User: How can a small protein cover a site that combines exposed hydrophobic side chains, charged residues and a strand edge with backbone hydrogen bonds to satisfy? The target is an EthD domain-containing protein from Helotiales.

Target sequence: MAPLTLSAFHWRKKGLTPEEFKNHYETVHIPILQEITGDKFPKTHTRHYVVRTSDGATSDDKSNSKYKASVYAGTNAQDFDYDVYSELVFENEAKFKAFESIMFDPVLGPKINEDSVKFIDHVKMVWINISESTTARTSK

Starting minibinder, 74 residues: MEIEVRVRDSAEAYAVLYELLRAYFAATAGEPDEEIEEFILTVWVPGDEDAAVITERPGLFIAESKSPGFRLAA

Structure prediction before any mutation:
Amino acid sequence: MAPLTLSAFHWRKKGLTPEEFKNHYETVHIPILQEITGDKFPKTHTRHYVVRTSDGATSDDKSNSKYKASVYAGTNAQDFDYDVYSELVFENEAKFKAFESIMFDPVLGPKINEDSVKFIDHVKMVWINISESTTARTSK
Amino acid sequence: MEIEVRVRDSAEAYAVLYELLRAYFAATAGEPDEEIEEFILTVWVPGDEDAAVITERPGLFIAESKSPGFRLAA
Repeated sequence: MAPLTLSAFHWRKKGLTPEEFKNHYETVHIPILQEITGDKFPKTHTRHYVVRTSDGATSDDKSNSKYKASVYAGTNAQDFDYDVYSELVFENEAKFKAFESIMFDPVLGPKINEDSVKFIDHVKMVWINISESTTARTSK
Repeated sequence: MEIEVRVRDSAEAYAVLYELLRAYFAATAGEPDEEIEEFILTVWVPGDEDAAVITERPGLFIAESKSPGFRLAA
């Protein structure tokens, strides 16, 4: 069966810097997910953090007004208002459904949520059935 | 199909979601049913200004939430 990818977007909680958000996700939340989901944890869980640069070195303002996304000229930085794009790859749909069942479990789901509220303001998860993925690589 | 529920707390939110998703997956097991095209669940937890919204249909799953009681971090 073809691998299945869940896309997840997270917005950091008010009062956190991008670095504080990243540190919590990497060192606290991911271990909690691994512990609770066990062998239903995705085959890979990749985090792509939006790179942000501080506009003012001494400001207590930790919002995106002071931590702007690094974008190419002609690109609207506001289109990258999220802080991380995560890709969760599952071996097949059965593995994904098992993971989903844990995330929405009436006992286990709230335990994951208890940590989520410490660092996340907003989450959006999207899974679209992808029948095929292709990759171009640089020739030697 | 759209369903809106108002629950007393986070635990009740998860219980409702779990049962509805289980029923939906059973109804659509293995083969898409053209008459069961989409399931949208909106969950309100007291004190929240924004609902959690879950959309399920063949080939698509979307969940979005700002609710502290139901913040689906993955």

Expert: The binder lays its first helix over target Phe104, pairs its fourth strand with the target strand from Val123 to Trp127, and extends the interface with its C-terminal loop. Every structure and outcome here reflects a prediction model's view of that interface rather than a laboratory measurement. Each variant is compared with the baseline, the best design so far.

User: What does tyrosine in place of Leu17 do in the binder's first helix?

Expert: The variant ranks worse. Leucine rests against target Phe104, whereas with tyrosine the model cannot place the binder reliably. The larger ring may crowd that spot.

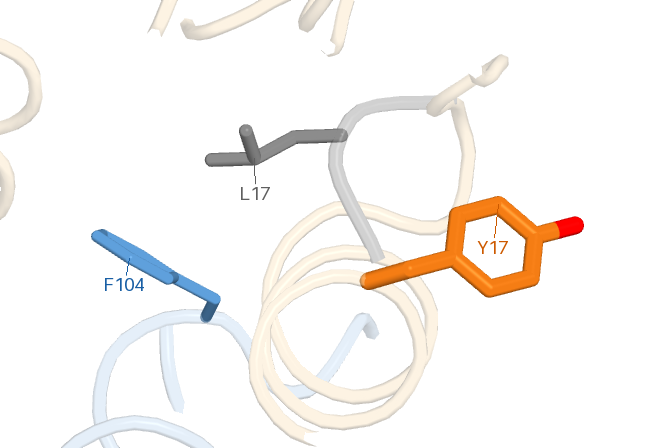
Tyrosine (orange) in place of binder Leu17 (gray), overlaid on the baseline pose, with target Phe104 (blue). The close-ups each come from a single predicted structure, whose polar contacts are dashed; a bond that most other predictions lack is treated as absent in the text.

User: And arginine in place of Gly59?

Expert: The predicted effect is negative. This loop glycine only grazes target Trp127, Ile128 and Asn129, and arginine leaves the binding mode uncertain. Perhaps the turn needs glycine's flexibility.

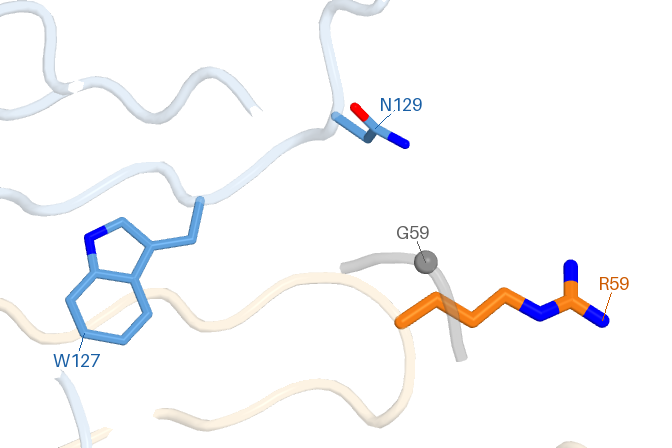
Arginine in place of binder Gly59, with target Trp127 and Asn129.

User: What about glutamine in place of Phe70, in the C-terminal loop?

Expert: It is predicted to be harmless, and the baseline stays. Either side chain just brushes target Asn113. New contacts elsewhere, including binder Tyr18 against target Phe104, bring no net gain.

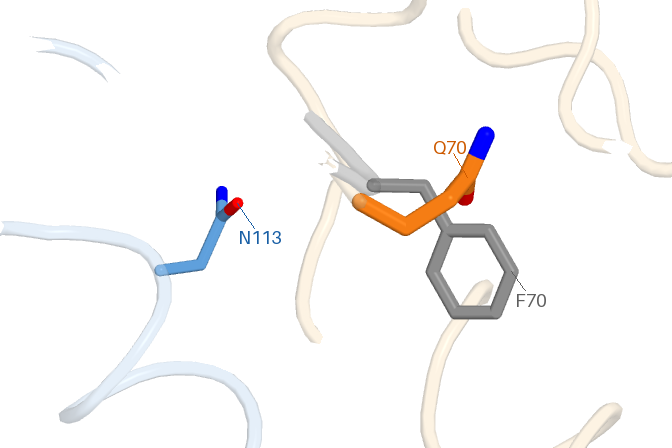
Glutamine in place of binder Phe70, with target Asn113.

User: How does tyrosine in place of Ser65 fare in the fourth strand?

Expert: By the model, this variant is less likely to bind. Serine pairs backbone to backbone with target Val123, and no dependable complex emerges with tyrosine. A bulky ring may obstruct the pairing.

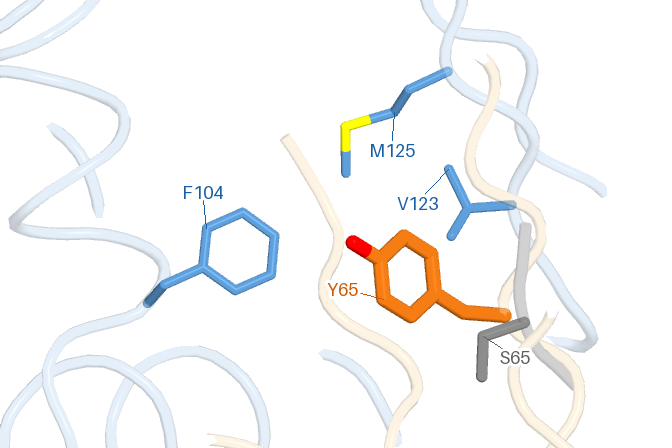
Tyrosine in place of binder Ser65, with target Phe104, Val123 and Met125.

User: What happens with aspartate in place of Phe70?

Expert: It ranks worse. Phenylalanine's faint contact with target Asn113 gives way to an uncertain pose. Since neutral glutamine is tolerated, the charge or shorter side chain may be responsible.

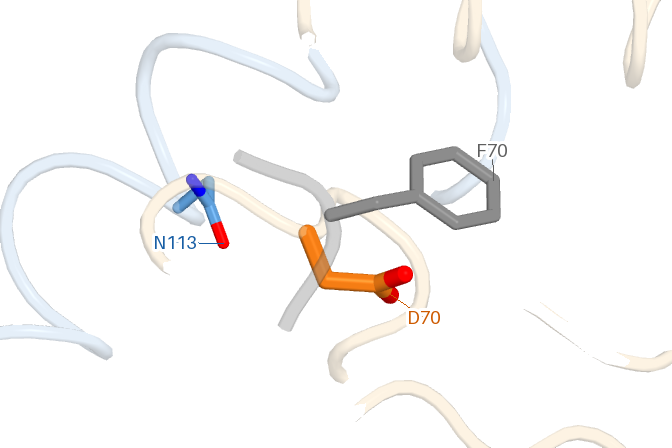
Aspartate in place of binder Phe70, overlaid on the baseline pose, with target Asn113.

User: And isoleucine in place of Ser65?

Expert: The substitution is predicted to be harmful. The pairing with target Val123 is no longer modelled with confidence. Isoleucine generally suits strands, so limited room is a plausible cause.

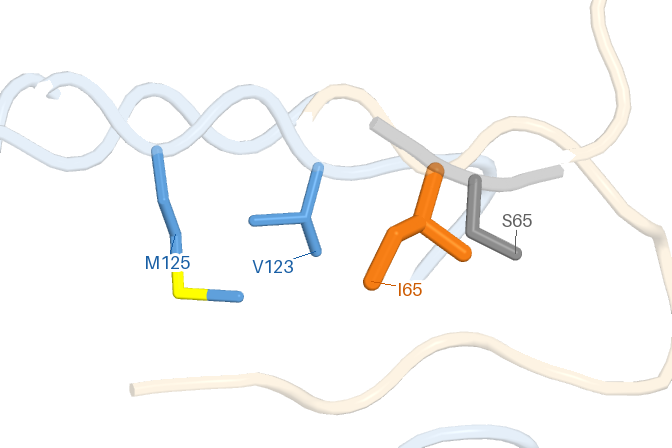
Isoleucine in place of binder Ser65, with target Val123 and Met125.

User: What of aspartate in place of Lys66, just past that strand?

Expert: Its predicted effect is negative. Lysine lies against target His122, while the aspartate variant has no reliable placement. Repulsion from nearby target Asp121 could contribute.

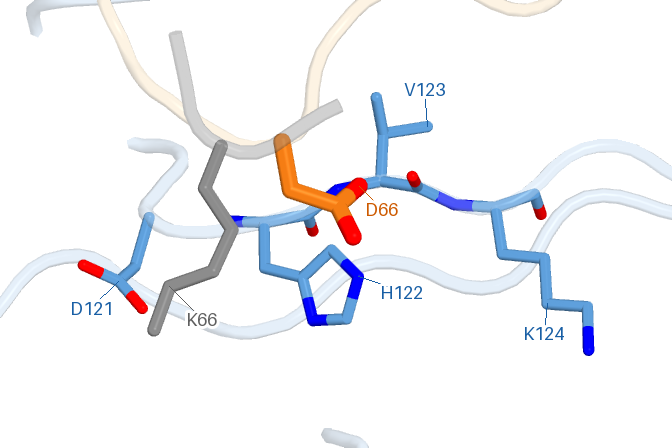
Aspartate in place of binder Lys66, overlaid on the baseline pose, with target Asp121 through Lys124.

User: How does glutamate in place of Leu17 compare?

Expert: The model finds it less likely to bind. Leucine's contact with target Phe104 gives way to an unresolved interface, possibly because burying a carboxylate against a nonpolar ring is costly.

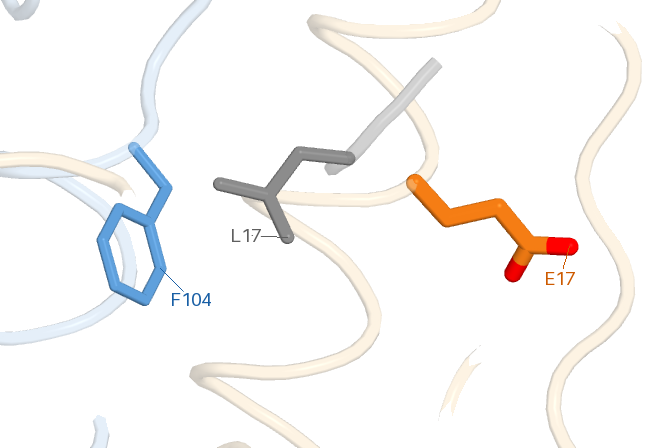
Glutamate in place of binder Leu17, overlaid on the baseline pose, with target Phe104.

User: What does leucine in place of Phe70 do?

Expert: This variant ranks far better and becomes the baseline. Leucine, like phenylalanine, only skims target Asn113, so the contacts do not explain the large gain.

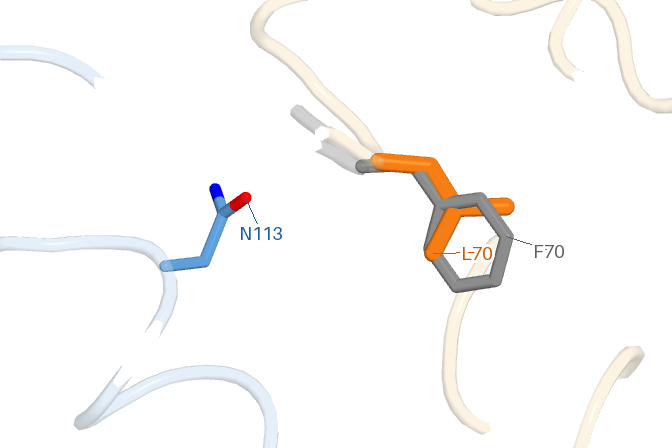
Leucine in place of binder Phe70, with target Asn113.

User: And alanine in place of Leu17?

Expert: It is predicted to be helpful and is carried forward. Alanine still touches target Phe104, and binder Tyr18, Ile54 and Leu60 gain contacts with target Asp105, Phe104 and Ile128, respectively. A small nonpolar residue may let the surfaces settle together, which would also fit the tyrosine and glutamate results.

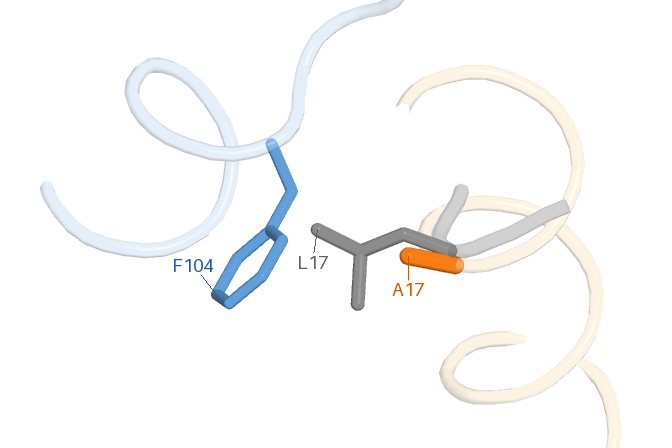
Alanine in place of binder Leu17, with target Phe104.

User: What about valine in place of Ser65?

Expert: It ranks far worse. Where serine pairs with target Val123, valine yields no trustworthy pose. As with tyrosine and isoleucine, extra bulk or the loss of serine's hydroxyl may be the cause.

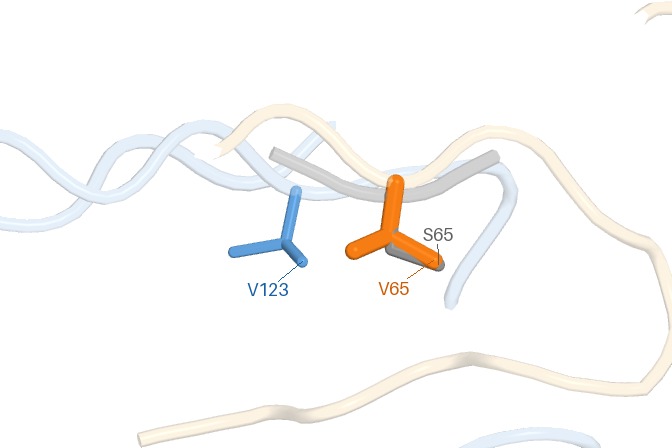
Valine in place of binder Ser65, with target Val123.

User: Next door, how does isoleucine in place of Glu64 fare?

Expert: The predicted effect is strongly negative. Glutamate touches target His122 and Lys124 and hydrogen-bonds to the histidine, while isoleucine keeps only the lysine contact. Binder Ala74 also leaves target Phe99. Losing the polar link to the histidine probably matters.

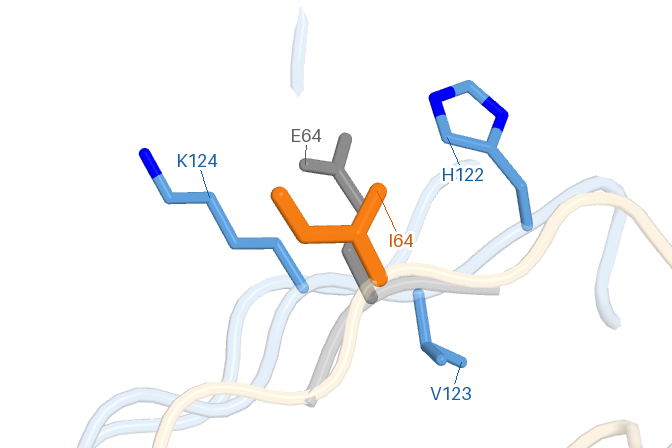
Isoleucine in place of binder Glu64, with target His122, Val123 and Lys124.

User: What comes of arginine in place of Phe25, in the first helix?

Expert: By the model, the variant is more likely to bind, and it becomes the baseline. Phenylalanine hardly reaches target Lys97 and Glu100. Arginine forms a salt bridge with that glutamate, which seems to outweigh its closeness to the positive lysine. Binder Tyr18 also shifts from target Asp105 and Pro106 to Glu100 and Ser101.

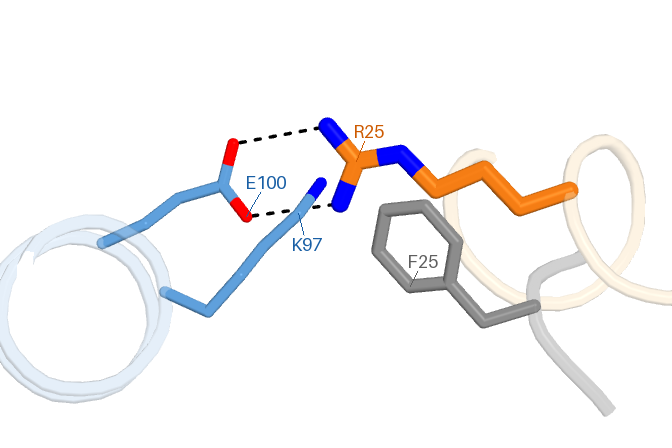
Arginine in place of binder Phe25, with target Lys97 and Glu100.

User: What if a variant combines arginine in place of Ala15, glutamate in place of Arg22 and phenylalanine in place of Leu70?

Expert: The predicted effect is positive, and all three are kept. In the first helix, Arg15 touches target Pro106 as alanine does. Arg22 has no steady partner, whereas Glu22 forms a salt bridge with target Lys97, though near the like-charged target Glu100. Leu70 only skims target Asn113, while the restored Phe70 now meets target Phe104. No single substitution can take the credit.

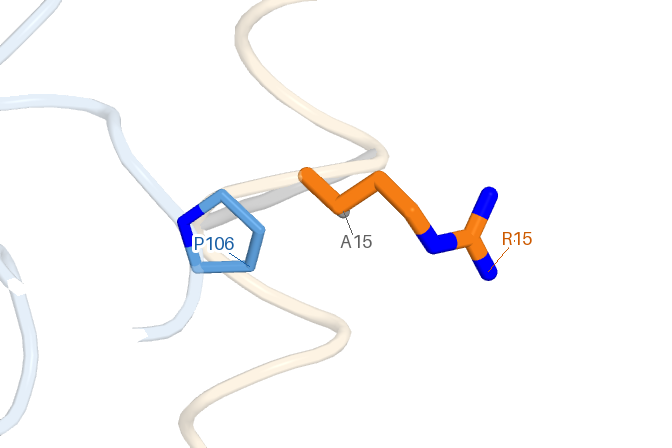
Arginine in place of binder Ala15, with target Pro106.

User: How about valine in place of Ile54, glutamine in place of Leu60 and glycine in place of Lys66?

Expert: Together they rank worse. In the binder's third and fourth strands, Val54 loses the contact with target Phe104, and Gln60 trades packing against target Ile128 for a glancing touch on Trp127. Gly66 hydrogen-bonds through its backbone to target His122 instead of resting against it. Lost packing may outweigh the new bonding, but the individual effects cannot be separated.

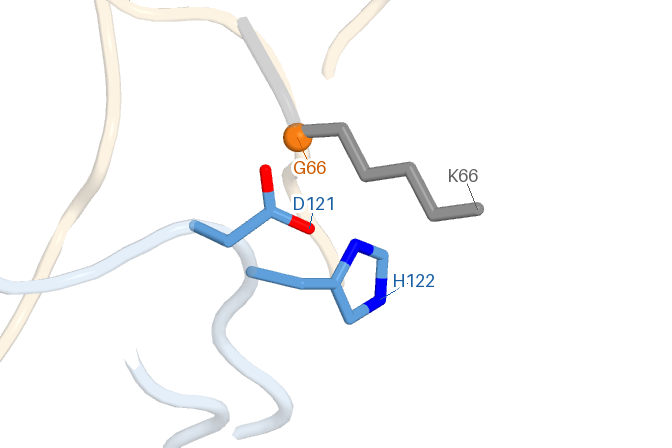
Glycine in place of binder Lys66, with target Asp121 and His122.

User: And methionine in place of Ala52, in the third strand?

Expert: The predicted effect is neutral, so alanine stays. Neither residue makes steady contact with the target.

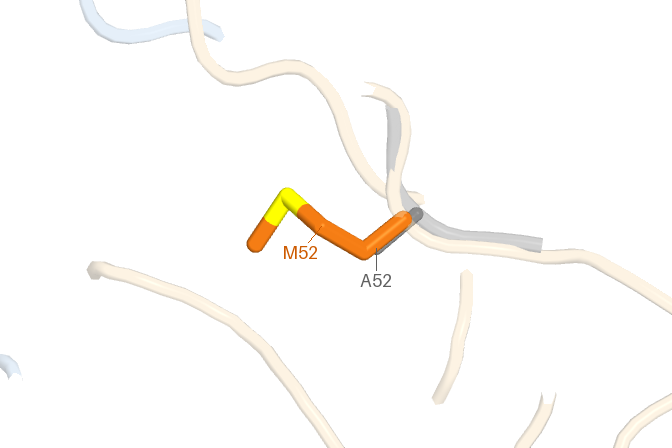
Methionine in place of binder Ala52, with no target residue near enough to draw.

User: What results from lysine in place of Arg15, aspartate in place of Glu64 and tyrosine in place of Leu72?

Expert: The variant ranks about the same and is not carried forward. Lys15 keeps the contact with target Pro106, and Asp64 keeps the hydrogen bond to target His122. In the loop, Tyr72 retains target Met103 and Phe104 and adds Leu6, Phe99 and Met125, while binder Leu21 loses target Phe104. Gains and losses may cancel, or each may be small.

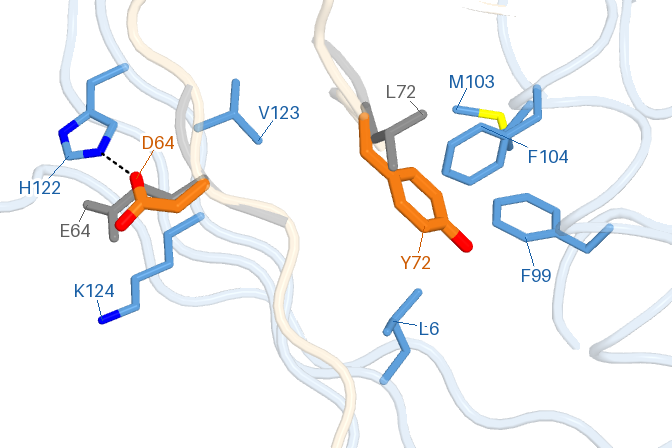
Tyrosine in place of binder Leu72 and aspartate in place of binder Glu64, with target residues including Phe99, Met103, Phe104 and His122.

User: Which design ranks highest overall?

Expert: The one with Arg15, Ala17, Glu22 and Arg25, and with position 70 back at phenylalanine. It ranks far better than the start, and its predicted interface is confident.

Its sequence: MEIEVRVRDSAEAYRVAYELLEAYRAATAGEPDEEIEEFILTVWVPGDEDAAVITERPGLFIAESKSPGFRLAA

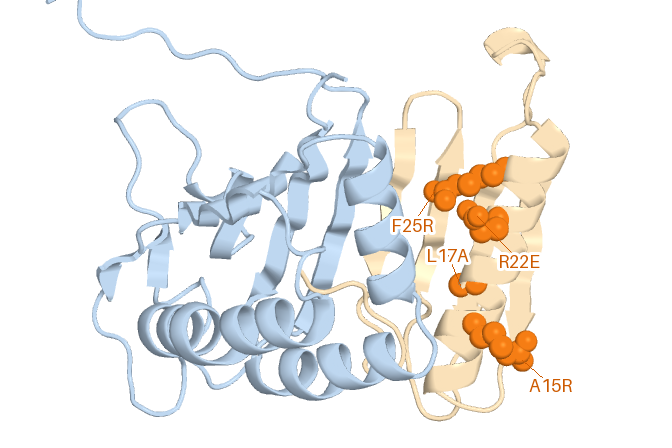
The final complex, with the target pale blue, the binder pale orange and side chains that differ from the start as orange spheres.

User: What does this target want from a binder?

Expert: The predictions favor nonpolar cover for target Phe104, supplied by binder Tyr14, Tyr18, Leu21, Ile54, Phe61, Phe70 and Leu72, with a small alanine at 17. Leucine also scores well at 70. Beside that patch, they favor complementary charges: binder Arg25 facing target Glu100 and, less certainly, binder Glu22 facing target Lys97.

They also favor backbone pairing of binder Phe61, Ala63 and Ser65 with target Trp127, Met125 and Val123, supported by an acidic side chain at binder position 64 that hydrogen-bonds to target His122.

On the binder, the predictions argue against tyrosine or glutamate at 17, arginine for Gly59, isoleucine at 64, bulkier hydrophobic residues for Ser65, and aspartate at 66 or 70.